# Designing a minibinder against threonylcarbamoyl-AMP synthase

The target is threonylcarbamoyl-AMP synthase from Gammaproteobacteria: MTATPDVNSGMTLEQATPETTPNNNLSTAQAAVTVHQGGVIAYPTEAVWGLGCDPWNRDAVYRILDIKARPVEKGMILVAASEAQIAPLLEPLTATQRQALSDSWPGPFTWLIPDINHWVPDWVKGQFDTVAVRISDHPVVQALCEAAGHPLISTSANRAGEPPLLTEQSLHQHFGAEVDLIVPGKTGSQNTPSEIRDLRTGQVIRSG

The starting binder has 75 residues: MRSILSIEDIEKLAEEYKDKDKELYESAKLWAALMKKFEKKYGEPPEINIKFKNAKQLLNAAKMMVKALKEILSQ

The two are predicted to dock like this:
């Protein structure tokens, strides 16, 4: 018998799906509490460790921007667990636009979506009238967004000019004093950041 | 990751509010009781690594942790 997995083996799923333990599930609820308190968390994502907070908490978002030395004008990415969590963003879109999103999500695809209802704060969108949004299939990200009850800020856990961090231990070493909670887990199997697509034009802005 | 708060710590926090805030007292007591059930079921106490600045934060945390523990214990 070859080592090739059959359709039911789920080899990719097993490798890409971190083990869920009772304490890991509790850690995501604790991170959601921290987010509600205006805290900054570090958490694993599909490729790298990310920093996150409540996007509607201006002070928390600026705290992340300060950590990264990132100008607010550049905008930041939102990550969510489901389309329901971003319903006000999707409501004014055409059926074709919604289908394009649904065909890609959940997955490693970030879309620039026009914020027609003005639902997302300007300190998230930066100088743009669109918001960058991903519905992640990473189990920790899913659990975090579900527990928080809303999307999270998602940006790579690195300082300007430094590479992104890949392990929980390095997160503790480099960010332990600056974040309020580090969610335990492992990054996923992606090697590169998510693809970015513009919903209005269909243009691929950044290939994955 | 080392736990910042024990079951006993949560019980003591709850008792501080017994005559001050009924909702907070009851939520924190339930939180502690579910932590005991967690320990009985899984052989280890839950690891609690969040901090609180005031009663409002404690109440929100208690409600969210109660919800999470109920879901975990129902599995």
């Amino acid at each position: 018998m070859t080592a090739t997995p059959d359709v039911n083996s789920g080899m990719t799923l097993e490798q890409a799906t971190p083990e869920t333990t009772p304490n890991n599930n509790l850690s995501t609820a604790q991170a959601a509490v921290t987010v509600h308190q205006g805290g900054v968390i570090a958490y694993p994502t599909e490729a790298v460790w990310g920093l996150g907070c409540d996007p509607w908490n201006r002070d928390a978002v600026y705290r992340i921007l300060d950590i990264k030395a990132r100008p607010v004008e550049k905008g930041m990415i939102l990550v969510a667990a489901s389309e329901a969590q971003i319903a006000p963003l999707l409501e004014p879109l055409t059926a074709t636009q919604r289908q394009a999103l649904s065909d890609s999500w959940p997955g490693p695809f970030t879309w620039l979506i026009p914020d027609i209802n003005h639902w997302v704060p300007d300190w998230v969108k930066g100088q743009f009238d669109t918001v960058a949004v991903r519905i992640s299939d990473h189990p920790v990200v899913q659990a975090l967004c579900e527990a928080a009850g809303h999307p999270l800020i998602s940006t790579s856990a690195n300082r300007a000019g430094e590479p992104p961090l890949l392990t929980e231990q390095s997160l503790h070493q480099h960010f332990g004093a600056e974040v309020d909670l580090i969610v335990p887990g492992k990054t996923g199997s992606q090697n590169t950041p998510s693809e970015i697509r513009d919903l209005r034009t269909g243009q691929v802005i950044r290939s994955g | 990751m080392r736990s910042i708060l024990s079951i006993e710590d949560i019980e003591k926090l709850a008792e501080e509010y017994k005559d001050k805030d009924k909702e907070l007292y009851e939520s924190a007591k339930l939180w502690a009781a579910l932590m005991k059930k967690f320990e009985k079921k899984y052989g280890e106490p839950p690891e609690i690594n969040i901090k609180f600045k005031n009663a409002k934060q404690l109440l929100n945390a208690a409600k969210m942790m109660v919800k999470a523990l109920k879901e975990i214990l129902s599995q």

The site is a helical stretch of the target, where P22, L26, A29, A32 and V33 offer nonpolar surface among the polar N23, N25, Q30, H36 and Q37. The binder lays helix 3 along it, reaches one end with helix 2, and adds backbone hydrogen bonds from a loop and strand.

All structures and binding outcomes here are computed predictions, not measurements. Each design is built on and compared with the current lead, initially the starting binder.

## E47Y and A68Q

Binder E47 hydrogen-bonds through its backbone to target N23 and Q30, while A68, in helix 3, grazes target L26 and A29. Together, the changes are predicted to weaken binding greatly.

Y47 keeps the backbone bonds, and Q68 presses more closely on the same target pair. A polar amide may sit poorly against that nonpolar surface, though the two effects cannot be separated.

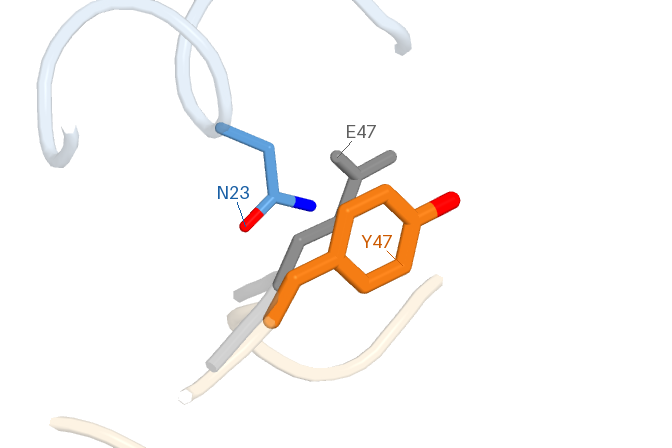
E47Y beside target N23, with the old side chain gray, the new one orange and the target blue. Throughout, dashed lines are the polar contacts of just the one model drawn; only those that persist from model to model count as bonds in the text.

## F38E and P45E

In helix 2, F38 rests against target P22 and N23; the binder's loop residue P45 just reaches the latter. Predicted binding is about the same with two glutamates, and neither is kept.

E38 makes only slight contact and E45 none that lasts. Binder M35 now meets target L26, which may help compensate.

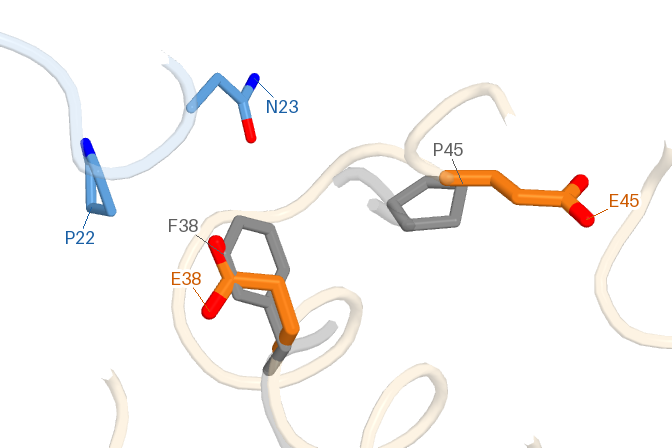
F38E and P45E with target P22 and N23.

## Y42A and N49E

Y42 in helix 2 covers target P22, and the binder's loop residue N49 makes a backbone hydrogen bond to target Q30. This design is predicted to weaken binding.

A42 scarcely reaches the proline, while E49 keeps its bond and adds contact with target L181. Losing a ring against proline, usually a favorable pairing, may be the cost. Binder E47 also loses its bond to target Q30.

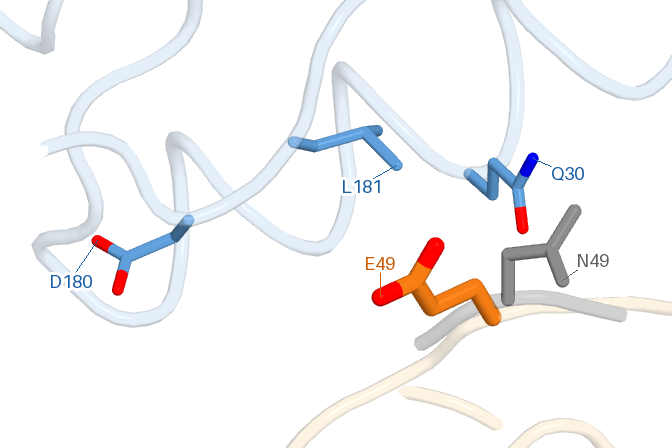
N49E with target Q30, D180 and L181.

## F38Y and I50D

Binder F38 contacts target P22 and N23, and I50, in strand 2, lies against target Q30 and V33. The pair of changes is predicted to weaken binding sharply.

Y38 shifts to target L26, D50 has no stable contact, and binder N49 loses its backbone bond. A plausible cause is that a charged aspartate cannot replace isoleucine beside the target's valine.

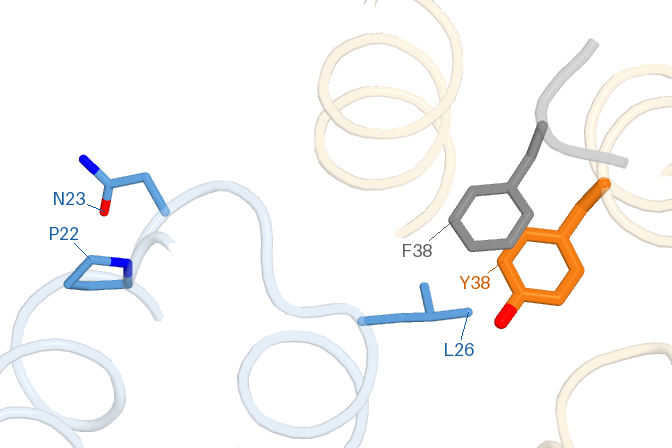
F38Y with target P22, N23 and L26.

## M64Y and A68Y

On helix 3, M64 spans target A32, V33 and H36, while A68 lightly meets target L26 and A29. Two tyrosines here are predicted to weaken binding by a wide margin.

Y64 loses target A32. Y68 contacts target A29 and hydrogen-bonds to the backbone of target A147. Despite that new bond, the rings may be too bulky for the helices to sit together well.

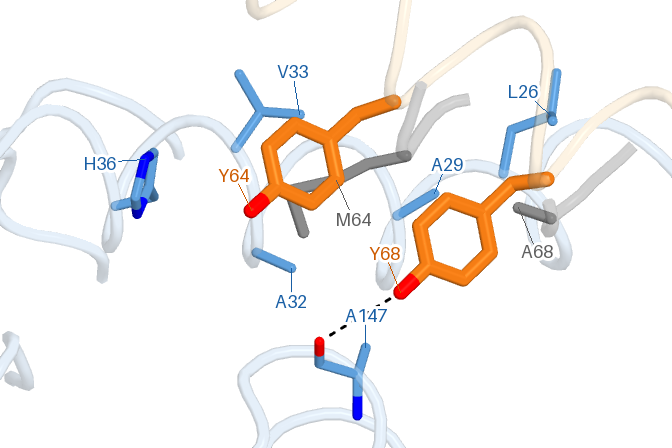
M64Y and A68Y with target L26, A29, A32, V33, H36 and A147.

## L69V and E71K

Further along helix 3, L69 leans on target L26, and E71 has no lasting target contact. These changes are predicted to strengthen binding, and both enter the current lead.

V69 only brushes the leucine, and K71 still lacks a steady partner. Binder M35 gains contact with target L26, and binder M65 replaces A61 against target V33. Repacking or the charge reversal could help, but the contacts do not settle which.

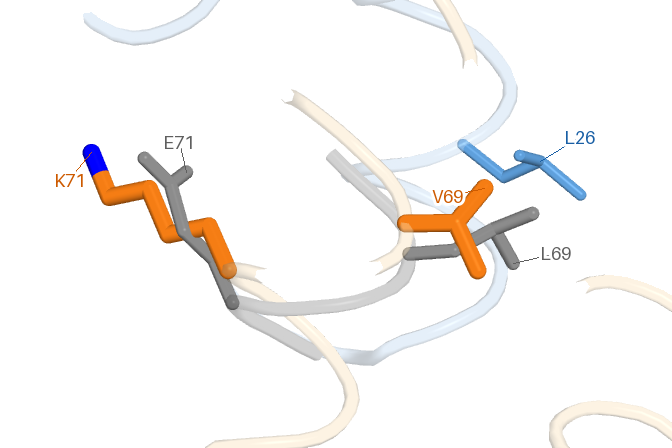
L69V and E71K with target L26.

## P45W and M64L

Binder P45 skims target N23 and L26, and binder M64 lies across target A32, V33 and H36. Replacing both is predicted to weaken binding.

W45 remains marginal, while L64 adds target A29. Binder K71 even gains a salt bridge to target E146, although binder I50 leaves target V33. These contacts offer no clear explanation, showing that added interactions need not improve a prediction.

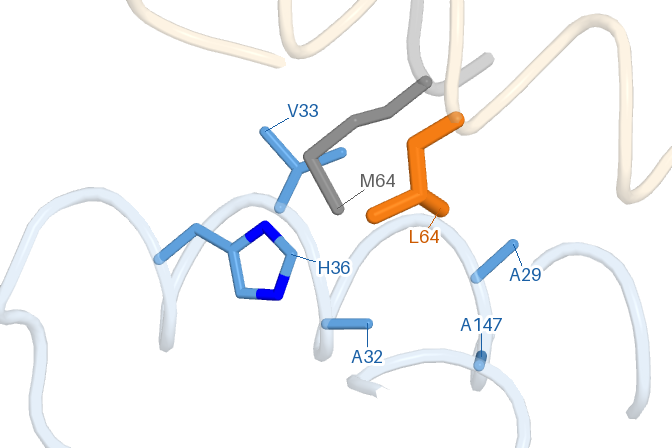
M64L with target A29, A32, V33, H36 and A147.

## Q57K and A68M

Q57 in helix 3 touches target Q37 and makes a backbone hydrogen bond to it; binder A68 grazes target A29. The combination is predicted to weaken binding.

K57 adds a bond to the backbone of target Q37, and M68 settles against target A29. However, binder K51 loses its backbone bond and binder M64 leaves target A32. Extra bulk at position 68 may displace its neighbors.

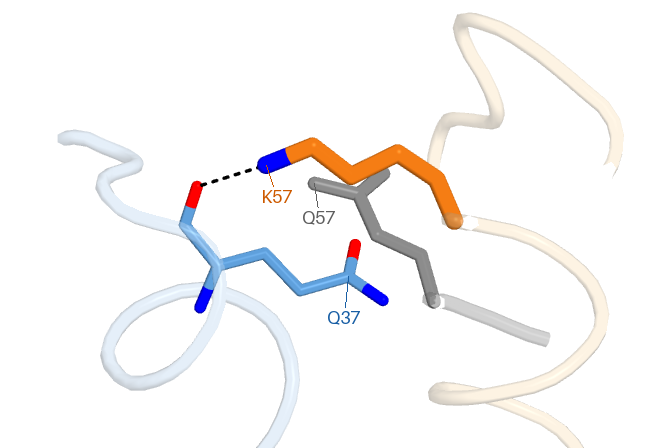
Q57K with target Q37.

## F38V and P46L

In the current lead, F38 covers target P22, N23 and L26, and the loop's P46 shares the last two. The changes leave predicted binding essentially level and are not retained.

V38 keeps only target P22, while L46 meets target P22 and L26. New backbone bonds from binder P45 and E47 to target N23 may offset the missing ring.

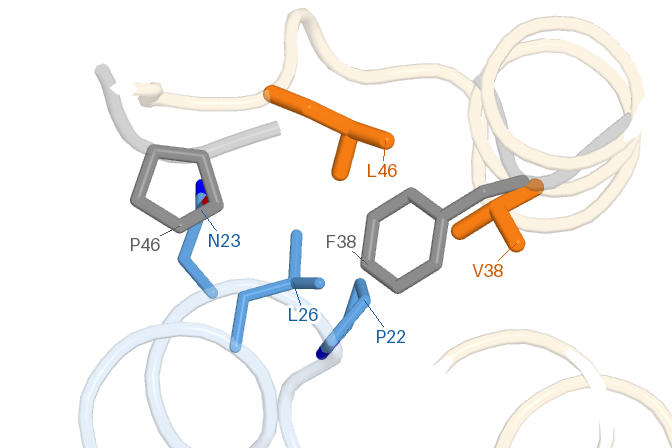
P46L and F38V with target P22, N23 and L26, the old binder overlaid on the new pose.

## K51Q and M65D

K51 in strand 2 bonds through its backbone to target Q37. M65 in helix 3 nestles among target L26, A29, Q30 and V33. This design is predicted to weaken binding severely.

The binder cannot be placed reliably, so its new contacts are unknown. Burying aspartate in a largely nonpolar patch is a likely penalty, though K51Q may contribute.

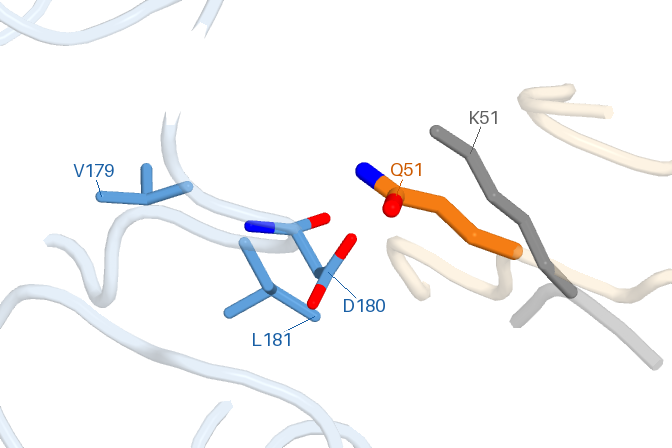
K51Q with target V179, D180 and L181, the variant overlaid on the earlier design's pose.

## E44I and I50G

The binder's loop residue E44 just reaches target N23, and binder I50 sits against target Q30 and V33. Changing them is predicted to weaken binding greatly.

I44 stays peripheral, and G50 has only a faint contact with target Q37. Glycine removes the nonpolar side chain and may loosen the strand. As with I50D, the result suggests that hydrophobic bulk matters here.

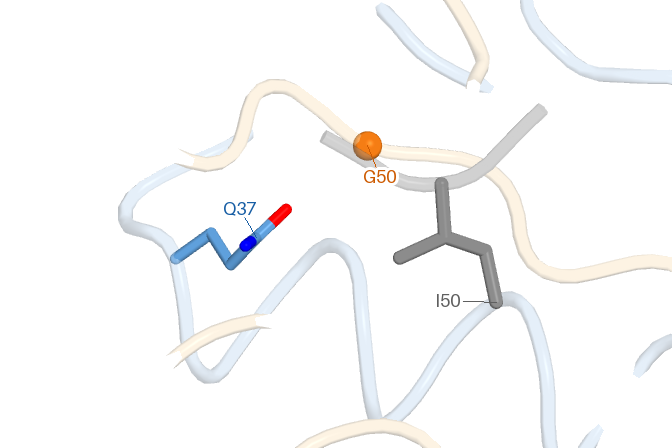
I50G with target Q37, the old binder overlaid on the new pose.

## N49I and M65L

Binder N49 supplies a backbone bond to target Q30, and binder M65 contacts target L26, A29, Q30 and V33. The substitutions are predicted to weaken binding drastically.

No dependable bound arrangement emerges. Leucine is nonpolar but branched, so it may fail to fit where flexible methionine does. N49I could also disturb the loop.

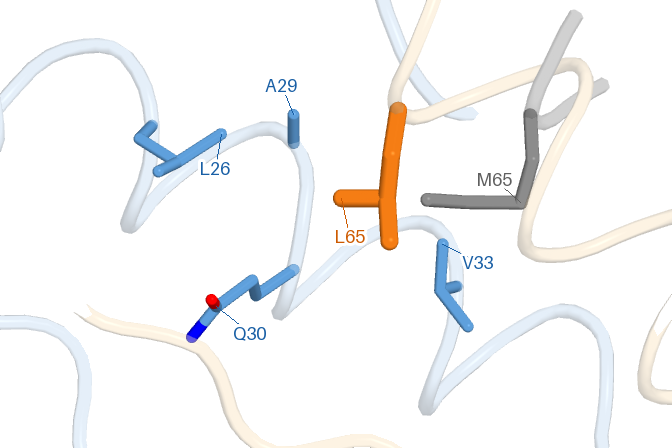
M65L with target L26, A29, Q30 and V33.

## M65S and A68V

Binder M65 occupies the patch around target A29, a residue that binder A68 only brushes. This pair is predicted to weaken binding by a large amount.

S65 retains just a trace of contact with target V33, while V68 rests on target A29. Serine probably leaves the patch unfilled, and added bulk one helical turn away does not appear to replace methionine.

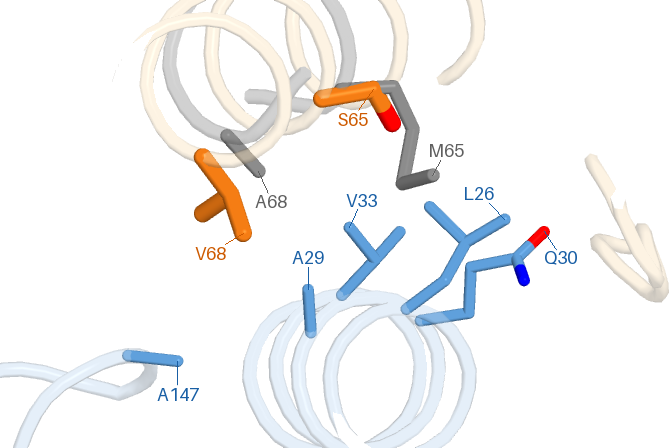
M65S and A68V with target L26, A29, Q30, V33 and A147.

## F38L and Q75L

Binder F38 meets target P22, N23 and L26, and the binder's terminal Q75 skims target N25. Predicted binding hardly moves, so the current lead stands.

L38 keeps target P22 and L26, while L75 finds no steady partner. The aromatic ring at position 38 again appears dispensable.

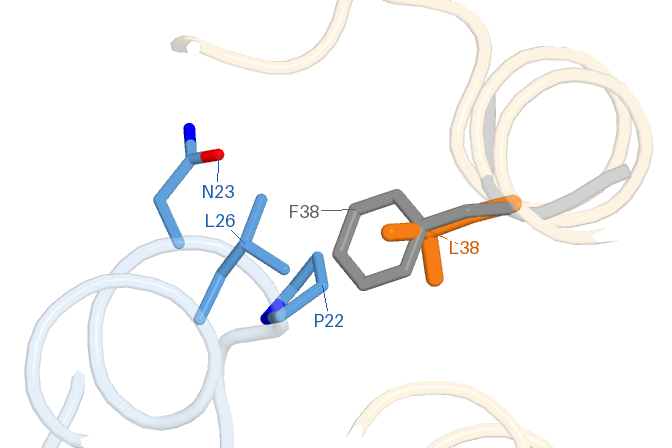
F38L with target P22, N23 and L26.

## E44P and V69L

Binder E44 makes slight contact with target N23, as binder V69 does with target L26. Together the changes are predicted to strengthen binding, and this design becomes the current lead.

P44 forms a backbone hydrogen bond to target N23, and the restored L69 regains fuller contact with target L26, though binder I50 leaves target V33. Proline may stiffen the loop and orient its carbonyl, but the longer leucine could also contribute.

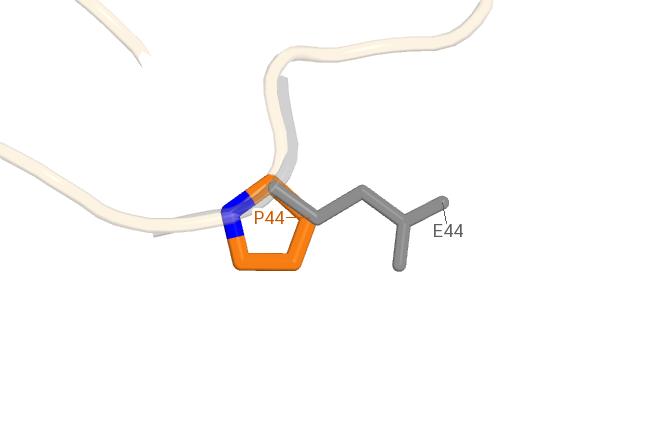
E44P, with no target residue near enough to be drawn.

## I50F and M64V

Binder I50 now contacts target Q30, and binder M64 spans target A32, V33 and H36. Binding is predicted to stay much the same, and neither change carries forward.

F50 reaches target Q30 and V33, and V64 meets target A29 and V33. Binder N60 gains a hydrogen bond to target H36, while binder N49 and Q57 lose their backbone bonds. The gains and losses may cancel.

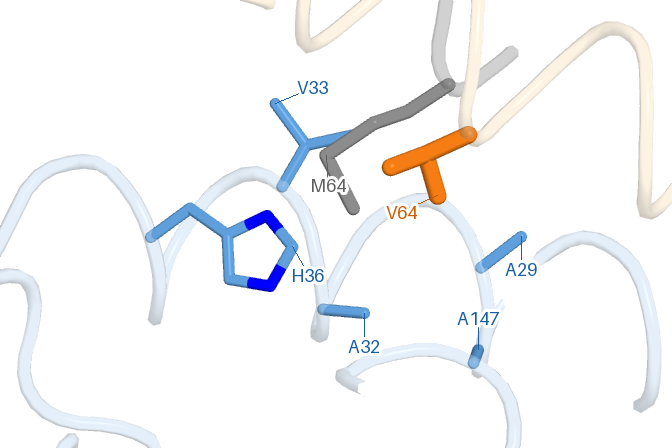
M64V with target A29, A32, V33, H36 and A147.

## Y42K and N60K

Binder Y42 lies over target P22, and N60 in helix 3 lightly touches target H36. Two lysines are predicted to weaken binding.

K42 still contacts the proline, and K60 lies against the histidine, so the contacts alone do not explain the drop. Taken with Y42A, it hints that a ring suits target P22 better than a small or flexible side chain.

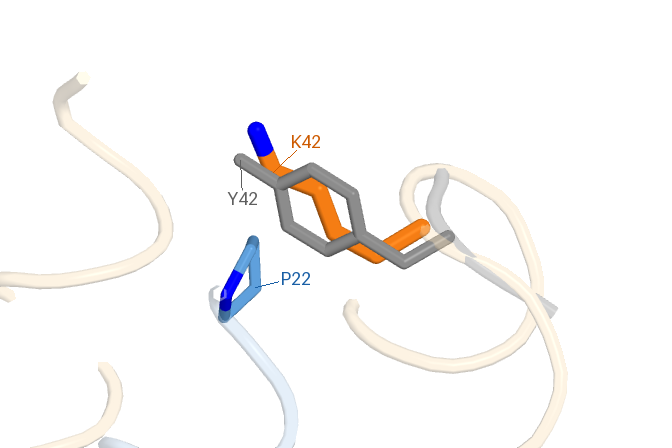
Y42K with target P22.

## The final design

The best design overall is the one produced by E44P and V69L: MRSILSIEDIEKLAEEYKDKDKELYESAKLWAALMKKFEKKYGPPPEINIKFKNAKQLLNAAKMMVKALKKILSQ

Because position 69 returns to leucine, it differs from the start only by E44P and E71K. Together these are predicted to strengthen binding greatly, with a confidently modelled interface. Neither is tested alone.

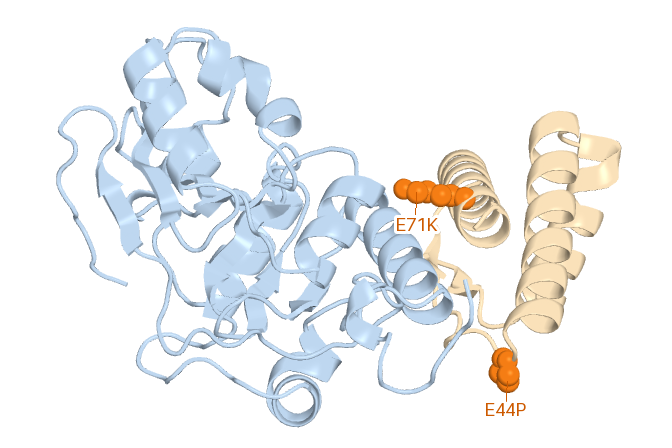
The final complex, with the target pale blue, the binder pale orange and side chains that differ from the start as orange spheres.

## What this target wants from a binder

Since the changes come in pairs, preferences at single positions are inferences. The predictions favor a nonpolar face on helix 3, centered on M65 against target L26, A29, Q30 and V33 and flanked by binder M64, L69 and I72. They also favor a large hydrophobic residue at binder position 50 and tyrosine at 42. Binder position 38 is more forgiving, and valine is tolerated at 64 alongside F50.

Along the polar edge, the favored design makes backbone hydrogen bonds from P44 to target N23, from E47 and N49 to target Q30, and from Q57 to target Q37. It pairs that loop proline with lysine at 71, which has no steady target contact.

The predictions argue against aspartate, serine or even leucine at binder position 65, aspartate or glycine at 50, and loss of the ring at 42. They also favor keeping alanine at 68, since every design that enlarges it is predicted to weaken binding.